# An antibody Fv against a KTSC domain-containing protein

The starting design is an antibody Fv that sits across an acidic, partly hydrophobic helix of a KTSC domain-containing protein.

Target: MFFIPAARNTIKSSSVEQLEISPATNQALVTYKGGNQYLYSNIDEDAMFDVIFYNVKSFGKWVNDNCKTAGVACFPIAA

Starting design: VH: QVQLQESGPGLVAPSQSLSITCTVSGFSLSTRYVNWVRQPPGKGLEWLGMISRDGGTSYNSALKSRLSISKDNSKSQVFLKMNSLHTDDTARYYCARDLGGRLAYWGQGTTVTVSS VL: DIVLTQSPASLSASVGETVTITCRASGNINIFLAWYQQKQGKSPQLLVYYADNLADGVPSRFSGSGSGTQYSLKINSLQPDDFGSYYCQHNINGQSTFGGGTKLEIK

In silico complex, binder last:
């Protein structure tokens, strides 16, 4: 329902401009450089906790590892 | 079925070190966080630290200099070590599986008494 | 580090009453707060997570609420099985702490 921004203190640069999470619904809203935005659903709960607990070094790697996997749905968001 | 079981020394002398093993089943340590929590007799819960699915650790800031958490994914074991024990470290020690920032599964705990 | 202050520290109530326990954080914890019940001699059990989500198997007479720095656990129509100790916990920004606890006793 509501999305919370991930902390912007990641160590590595990435193709992801902004990462927002909805832990209670297991969803992430990802904004890529260039402005394209996608909603990912059915994400693992401890992948959500990686973000909550500041255990994410790269948003791009986190998205690749946890959002681009079997069982995770992806929906483009109209600008 | 998720289970966690702590195994520790029971009685330890002051100034020595404590080692406790948490053996887990029903999940993989490569995909889940595990926490350590203790409870002195008649007192509240105290978070000690956690180990992430990737092996990163975080500790209670007041105890960090004396704590070490590690794991062996292949043996399904998580290890707690605490140095320089005091009688105030007498407590029941729990391991618990984190799920999205909440501790849904706890071991029975193991009692450690620090006494001369 | 964020400190959680629970109140009251102890509470006496009768079966059938409604009680509220509070947990105040020294800084914003963004709904990342859980509530646990512990009966004497037993391990803690999760009741509520993310401030207001009921854990599986927990009766609907339990409810959580709050945001920012102020959180509450409400127990409607107390049952004999509800007496014990209650703890709040946060886990944000690489740290976790428990509140001091609330002991709920039968009047």
């Amino acid at each position: 329902m509501f999305f919370i921004p991930a902390a912007r203190n990641t160590i590595k640069s990435s193709s992801v401009e902004q990462l927002e999470i909805s832990p209670a619904t297991n969803q992430a809203l990802v904004t890529y450089k260039g402005g394209n935005q996608y909603l990912y659903s059915n994400i693992d709960e401890d992948a959500m906790f990686d973000v909550i607990f500041y255990n994410v070094k790269s948003f791009g790697k986190w998205v690749n590892d946890n959002c681009k996997t079997a069982g995770v749905a992806c929906f483009p968001i109209a600008a | 079925q998720v289970q966690l079981q702590e195994s520790g020394p029971g009685l330890v002398a002051p100034s020595q070190s404590l080692s406790i093993t948490c053996t887990v089943s029903g999940f993989s340590l490569s995909t889940r966080y595990v926490n350590w929590v203790r409870q002195p007799p008649g007192k509240g819960l105290e978070w000690l630290g956690m180990i992430s699915r990737d092996g990163g650790t975080s500790y209670n800031s007041a105890l960090k200099s004396r704590l070490s958490i590690s794991k062996d994914n292949s043996k399904s074991q998580v290890f707690l070590k605490m140095n320089s024990l005091h009688t105030d470290d007498t407590a029941r020690y729990y391991c618990a599986r984190d799920l999205g920032g909440r501790l849904a599964y706890w071991g029975q705990g193991t009692t450690v008494t620090v006494s001369s | 580090d964020i400190v959680l202050t629970q109140s009251p520290a102890s509470l006496s109530a009768s079966v059938g009453e409604t009680v509220t326990i509070t947990c105040r954080a020294s800084g914003n914890i963004n709904i990342f707060l859980a509530w646990y019940q512990q009966k004497q001699g037993k391990s803690p059990q999760l009741l509520v997570y993310y401030a207001d989500n009921l854990a599986d198997g927990v009766p609907s007479r339990f409810s959580g609420s709050g945001s920012g720095t102020q959180y509450s656990l409400k127990i409607n129509s107390l049952q004999p099985d509800d007496f014990g100790s209650y703890y709040c916990q946060h886990n944000i920004n690489g740290q976790s702490t428990f509140g001091g606890g609330t002991k709920l006793e039968i009047k």

Binder residues are marked VH or VL and numbered sequentially along each chain; unmarked residues are the target's. All structures and binding changes here are computational predictions, not observations.

VH Arg32, Arg53 and Arg102 form salt bridges with the acidic run of Asp44, Glu45, Asp46 and Asp50. VH Tyr33 and Met50 cover Phe49, while VL reaches Pro23, Ile52, Phe53 and Tyr54. Each step mutates the template, the best design so far.

## Step 1. VH S52R and G100Y

VH Ser52 in CDR-H2 grazes Asn55, and VH Gly100 in CDR-H3 makes a backbone hydrogen bond to Asp46. The variant is predicted to underperform the template by far. It has no reliable pose. Both mutations add bulk and may crowd the interface.

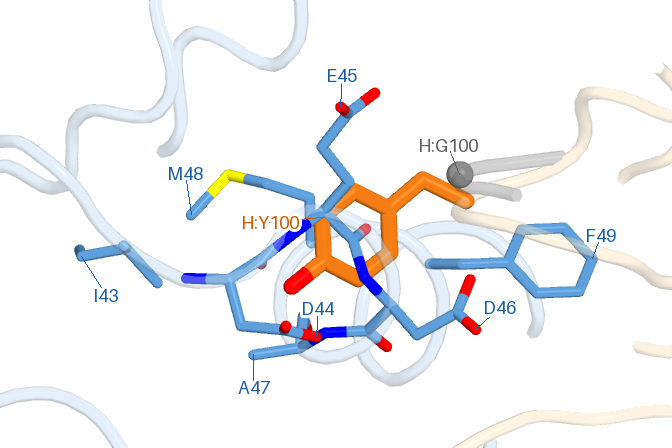
VH G100Y overlaid on the template pose near Glu45, Asp46 and Phe49, with old side chains gray, new ones orange and target residues blue. The close-ups each come from a single predicted structure, whose polar contacts are dashed; the description keeps to bonds found in a majority of the models.

## Step 2. VL I92L

VL Ile92 in CDR-L3 lightly touches Ile52 and Phe53. Predicted affinity is severely compromised, and the model cannot place the variant confidently. Such slight contacts do not explain so large a loss from moving one methyl group.

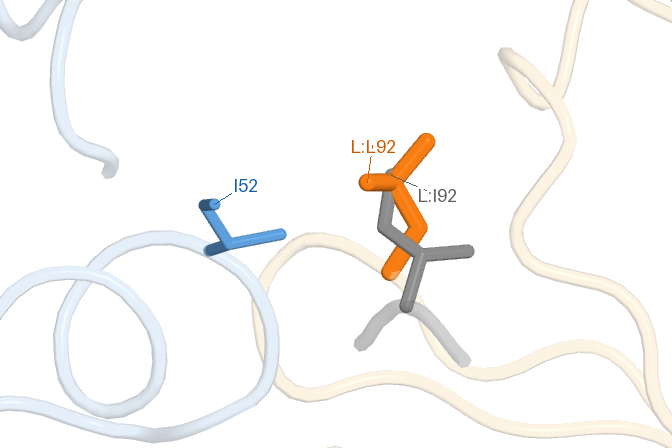
VL I92L beside Ile52.

## Step 3. VH Y33R and VL Y50I

VH Tyr33 rests on Asp46 and Phe49 and hydrogen-bonds to Asp50 and Asn55; VL Tyr50 lies against Pro23 and Ala24. Predicted affinity worsens sharply, with no dependable pose. Losing either ring could be responsible, since neither replacement offers a broad, flat packing surface.

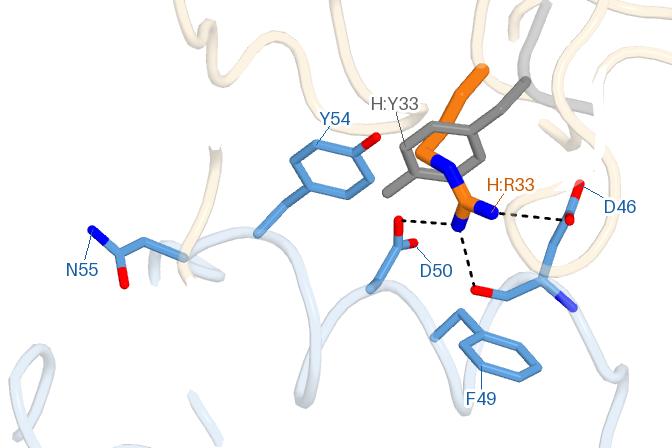
VH Y33R with Asp46, Phe49, Asp50 and Asn55.

## Step 4. VH L99S and G100L

VH Leu99 packs against Glu45, beside the backbone bond from VH Gly100 to Asp46. The pair is predicted to fall far behind the template. Its placement is uncertain, but serine plausibly gives up packing while leucine adds bulk where the loop meets the helix.

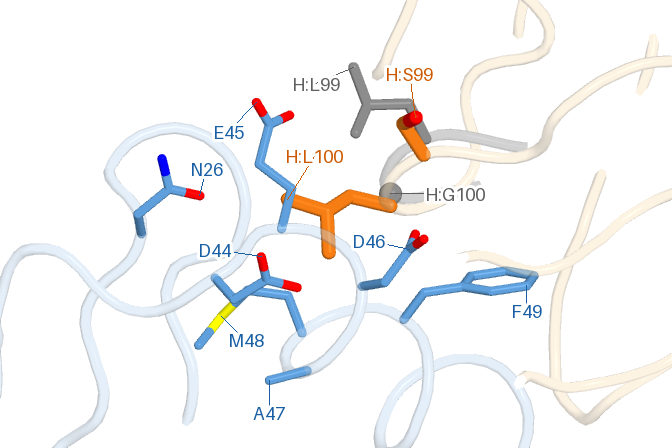
VH L99S and G100L overlaid on the template pose near Glu45 and Asp46.

## Step 5. VH S52D and VL Q95F

VH Ser52 brushes Asn55, and VL Gln95 brushes Phe53. Modelled affinity is compromised, and no convincing pose emerges. The aspartate may be repelled by this acidic surface, or the phenylalanine may not fit.

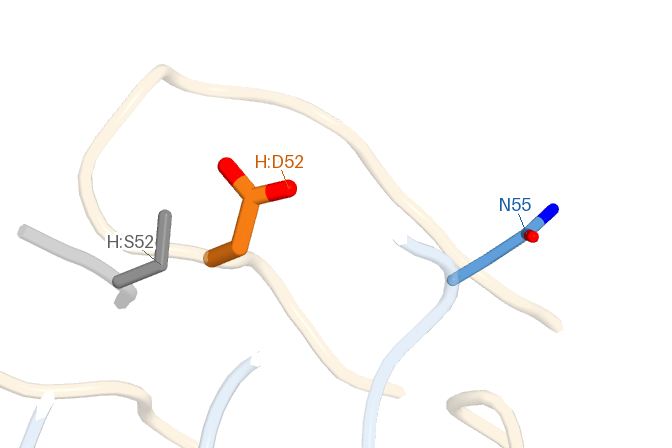
VH S52D beside Asn55.

## Step 6. VH R32N and G100N

VH Arg32 in CDR-H1 forms salt bridges with Asp44 and Asp46, and the VH Gly100 backbone bonds to Asp46. Affinity is predicted to worsen, and the pose is unresolved. Neutral asparagine cannot replace arginine's ion pairs, though the side chain added at VH 100 may also contribute.

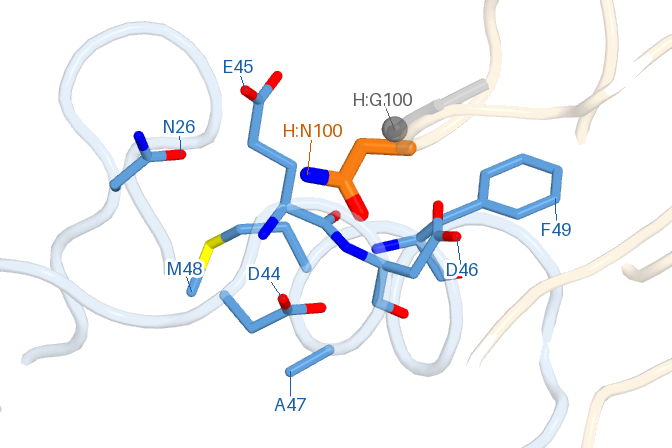
VH G100N overlaid on the template pose near Glu45, Asp46 and Phe49.

## Step 7. VH Y33K and G100L

Both original residues meet Asp46, VH Tyr33 with its ring and VH Gly100 with its backbone. In the prediction, the variant trails the template badly and lacks a trustworthy pose. Lysine suits the target's charge, but probably cannot reproduce tyrosine's packing, and leucine may clash.

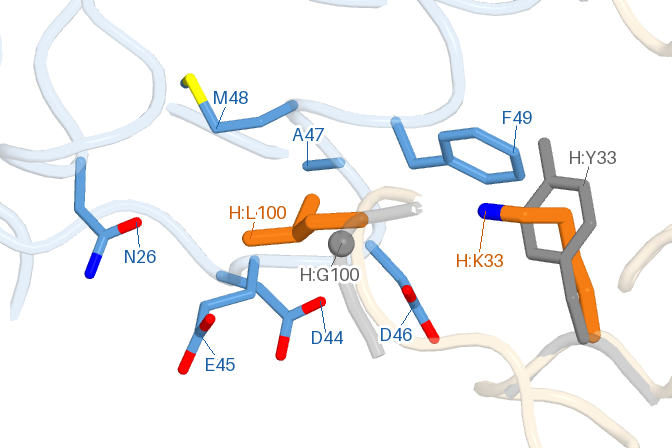
VH Y33K and G100L overlaid on the template pose near Asp46 and Phe49.

## Step 8. VH S52A

This mutation removes the hydroxyl of VH Ser52, at the fringe of Asn55. Predicted affinity is essentially unaltered. Alanine keeps the same glancing contact, suggesting that the hydroxyl contributes little. The template retains serine.

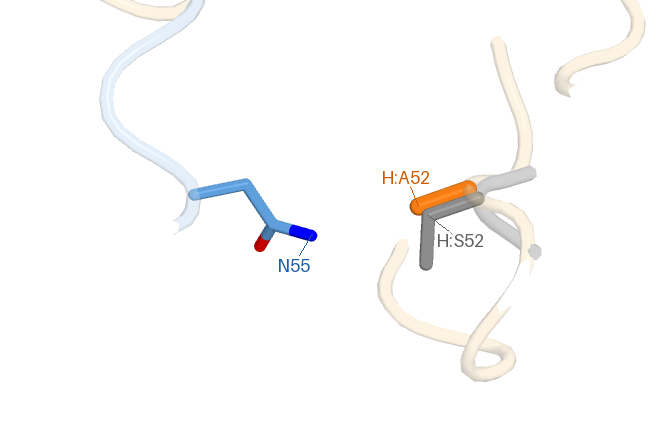
VH S52A beside Asn55.

## Step 9. VH G100Y

VH Gly100, with its backbone bond to Asp46, now changes alone. Computed affinity drops steeply, and no pose is credible. This mutation alone could therefore account for step 1. Glycine probably allows a close approach, or a backbone conformation, that tyrosine prevents.

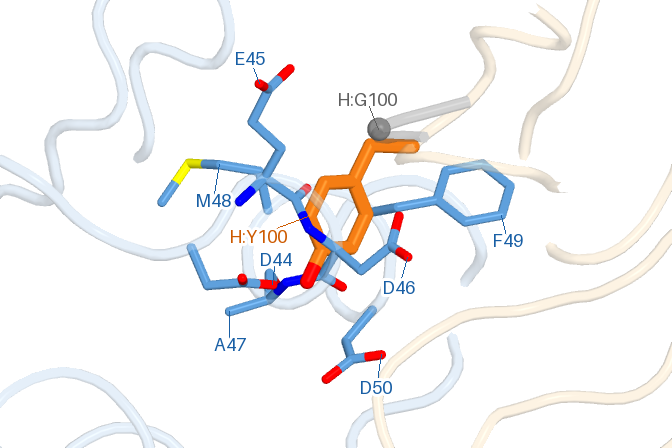
VH G100Y overlaid on the template pose near Asp46, Phe49 and Asp50.

## Step 10. VH R53V and VL Y50I

VH Arg53 lies along Asp46 and Ala47, pairs with Asp50 and hydrogen-bonds to Asn66; VL Tyr50 covers Pro23 and Ala24. The variant is predicted to underperform heavily, with no settled pose. Valine lacks arginine's reach and charge, but the tyrosine's loss could matter too.

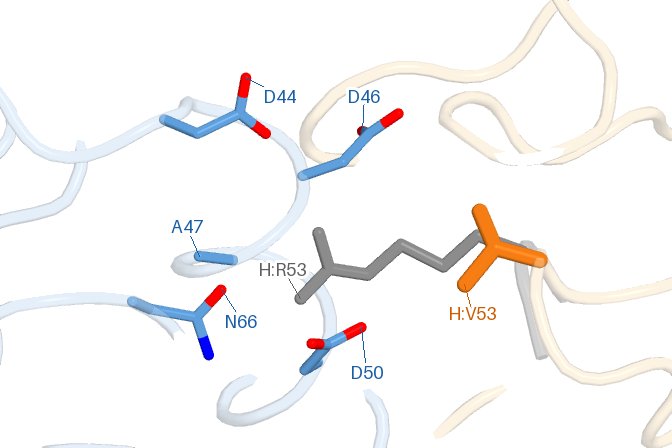
VH R53V overlaid on the template pose near Asp46, Asp50 and Asn66.

## Step 11. VH D98N and VL N91F

VH Asp98 and VL Asn91 both pack against Phe49, and the aspartate lies near the like-charged Asp46. Predicted affinity improves. VH Asn98 keeps the packing without the charge, while VL Phe91 reaches both Phe49 and Phe53. Relieved repulsion, aromatic packing or both may explain the gain. Both mutations enter the template.

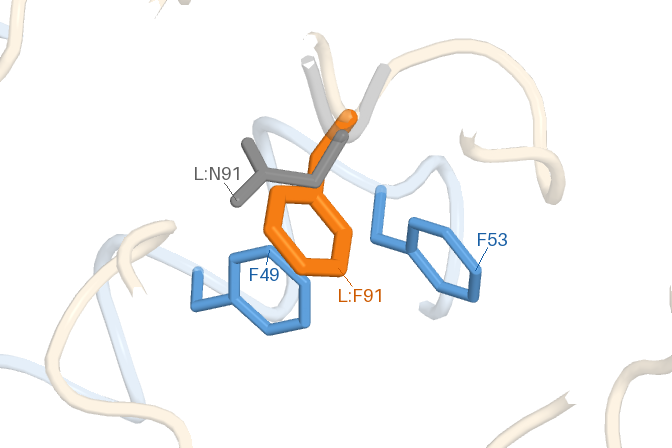
VL N91F with Phe49 and Phe53.

## Step 12. VH R32H and G101I

VH Arg32 pairs with Asp44 and Asp46, whereas VH Gly101 only skims Phe49. Modelled affinity worsens. VH Ile101 reaches Ile52, but VH His32 merely grazes Asp46. VH Tyr33 also loses its packing on Asp46, and VH Arg53 its bond to Asn66. The lost salt bridges are a likely cost, and isoleucine may be too bulky.

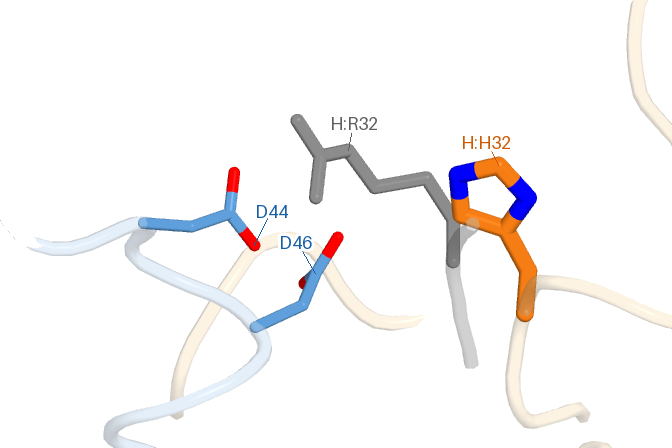
VH R32H with Asp44 and Asp46.

## Step 13. VH L99I and G101R

VH Leu99 rests against Glu45, and VH Gly101 skims Phe49. The pair is predicted to underperform the template. Neither new residue holds a lasting contact. The VH Gly100 bond to Asp46 disappears, as does packing of VH Met50 on Phe49 and VH Ser58 on Phe53. The altered loop seems to shift the wider interface.

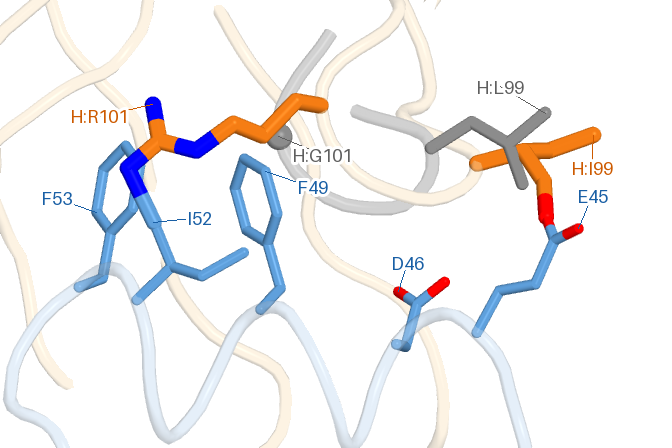
VH L99I and G101R with Glu45, Phe49 and Ile52.

## Step 14. VH G100P and VL I92V

VH Gly100 bonds to Asp46, and in this template VL Ile92 packs against Tyr54. Predicted affinity is compromised. VH Pro100 packs against Glu45 and Phe49 but loses the bond, probably because proline has no backbone NH. VL Val92 makes no persistent contact. VH Tyr33 gains Phe53 but releases Asn55, and VL Gly94 loses its backbone bond to Phe53. The added packing apparently cannot offset these losses.

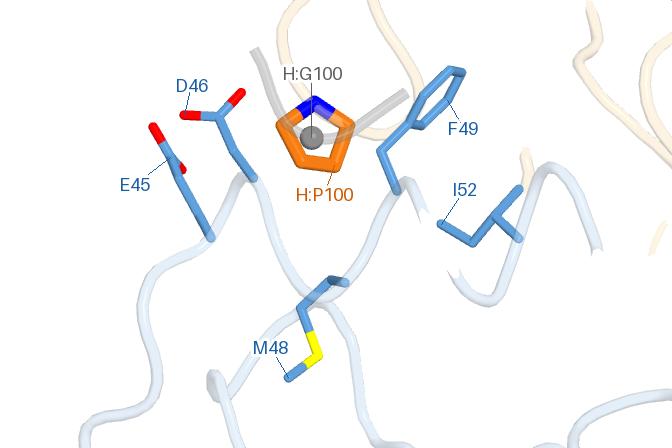
VH G100P with Glu45, Asp46 and Phe49.

## Step 15. VL N93D

VL Asn93 lies against Tyr54. Affinity is predicted to be roughly maintained. The similarly shaped aspartate keeps that packing, and its charge is presumably tolerated away from the acidic run. The template retains asparagine.

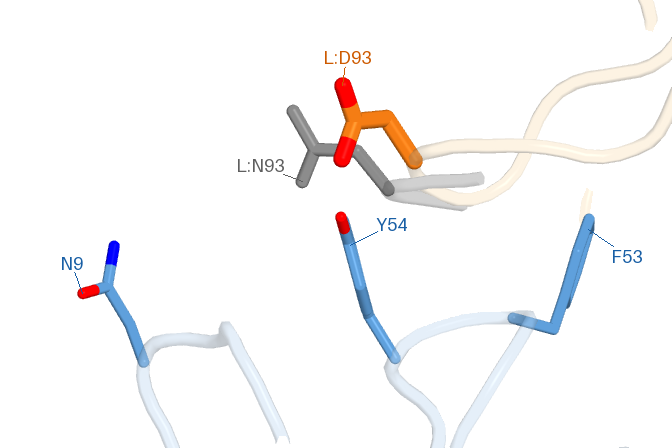
VL N93D with Asn9, Phe53 and Tyr54.

## Step 16. VH G101A

VH Gly101, in faint contact with Phe49, receives a methyl group. The variant is predicted to outperform the template. Alanine packs against Phe49 and Ile52, apparently filling a small hydrophobic gap. Limited room would also fit the isoleucine and arginine results, although each had a partner mutation. VH Ala101 is carried forward.

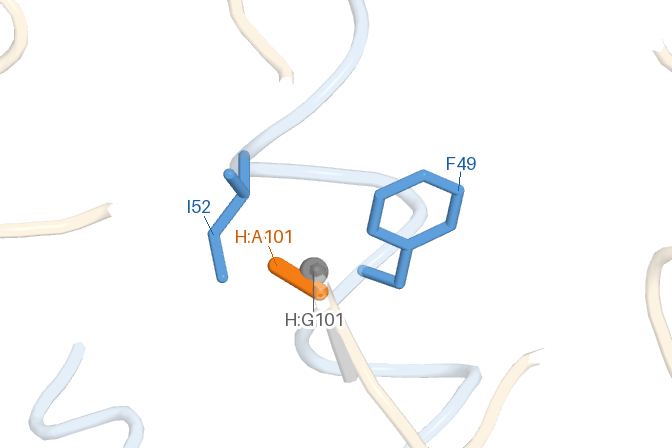
VH G101A with Phe49 and Ile52.

## Step 17. VH R102E and VL Y50F

VH Arg102 forms a salt bridge with Glu45, and VL Tyr50 covers Pro23 and Ala24. Predicted affinity is severely compromised. VL Phe50 keeps its packing and adds Ile52, and VH Arg53 gains packing on Asp46, but VH Glu102 holds no stable contact. VH Asn98 leaves Phe49, VH Ala101 leaves Ile52, and VL Gly94 loses its bond to Phe53. Charge reversal opposite Glu45 is the likelier cause, though it is not tested alone.

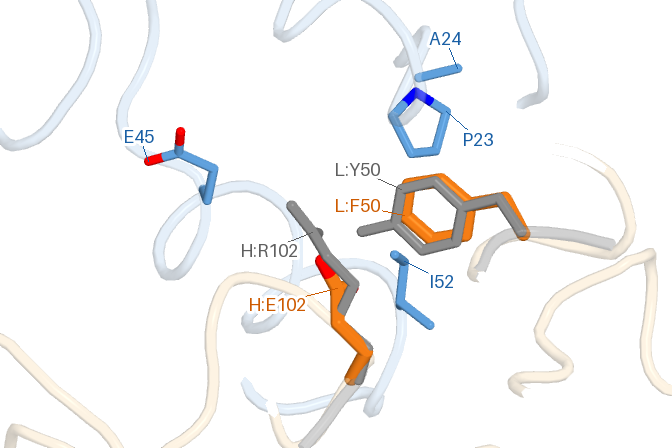
VH R102E and VL Y50F with Pro23, Ala24, Glu45 and Ile52.

## Step 18. VL F91G and G94R

VL Phe91 packs against Phe49 and Phe53, and VL Gly94 bonds to Phe53 backbone to backbone. Modelled affinity improves. VL Arg94 preserves that bond, packs along Phe53 and Tyr54, and hydrogen-bonds to Asn55. VL Gly91 only grazes Phe49, Ile52 and Phe53, while VL Ile92 now packs against Ile52. Arginine's contacts may drive the gain, or removing the ring may let CDR-L3 settle. Both mutations are kept.

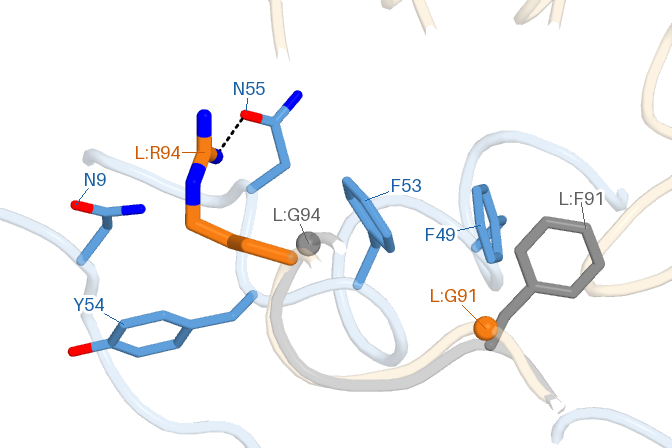
VL F91G and G94R with Phe49, Phe53, Tyr54 and Asn55.

## The resulting design

The best design differs from the start by VH D98N and G101A and VL N91G and G94R. It is predicted to bind far better, with moderate confidence in the modelled interface.

Final design: VH: QVQLQESGPGLVAPSQSLSITCTVSGFSLSTRYVNWVRQPPGKGLEWLGMISRDGGTSYNSALKSRLSISKDNSKSQVFLKMNSLHTDDTARYYCARNLGARLAYWGQGTTVTVSS VL: DIVLTQSPASLSASVGETVTITCRASGNINIFLAWYQQKQGKSPQLLVYYADNLADGVPSRFSGSGSGTQYSLKINSLQPDDFGSYYCQHGINRQSTFGGGTKLEIK

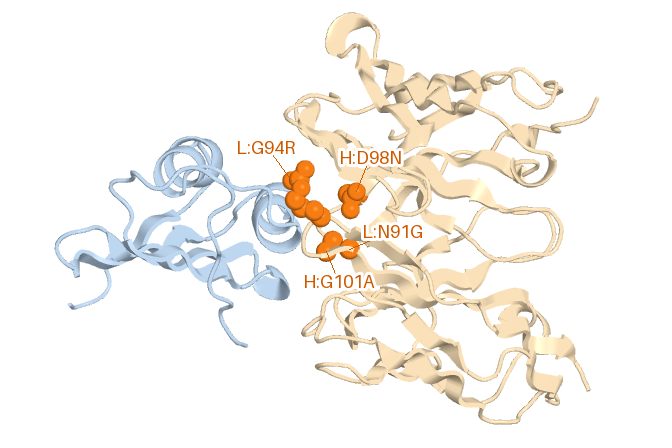
The final complex, with the target pale blue, the binder pale orange and side chains that differ from the start as orange spheres.

## What this target wants

The predictions favor positive charge facing the acidic run: VH Arg32 at Asp44 and Asp46, VH Arg53 at Asp50, and VH Arg102 at Glu45. Neutral asparagine at VH 98 avoids a like charge beside Asp46.

They also favor closely fitted packing over Phe49, Ile52 and Phe53, supplied by VH Tyr33, Met50 and Ala101 and VL Phe32 and Ile92. VH Leu99 rests on Glu45, and the ring of VL Tyr50 covers Pro23 and Ala24. Long, polar VL Arg94 extends the interface along Tyr54 to Asn55, and VL 91 needs no ring in its company.

The clearest support comes from single mutations, which favor glycine at VH 100, alanine at VH 101 and isoleucine at VL 92. Paired mutations argue more tentatively against acids facing the acidic run, bulk at VH 101, and giving up the salt-bridging arginines or the aromatic rings at VH 33 and VL 50.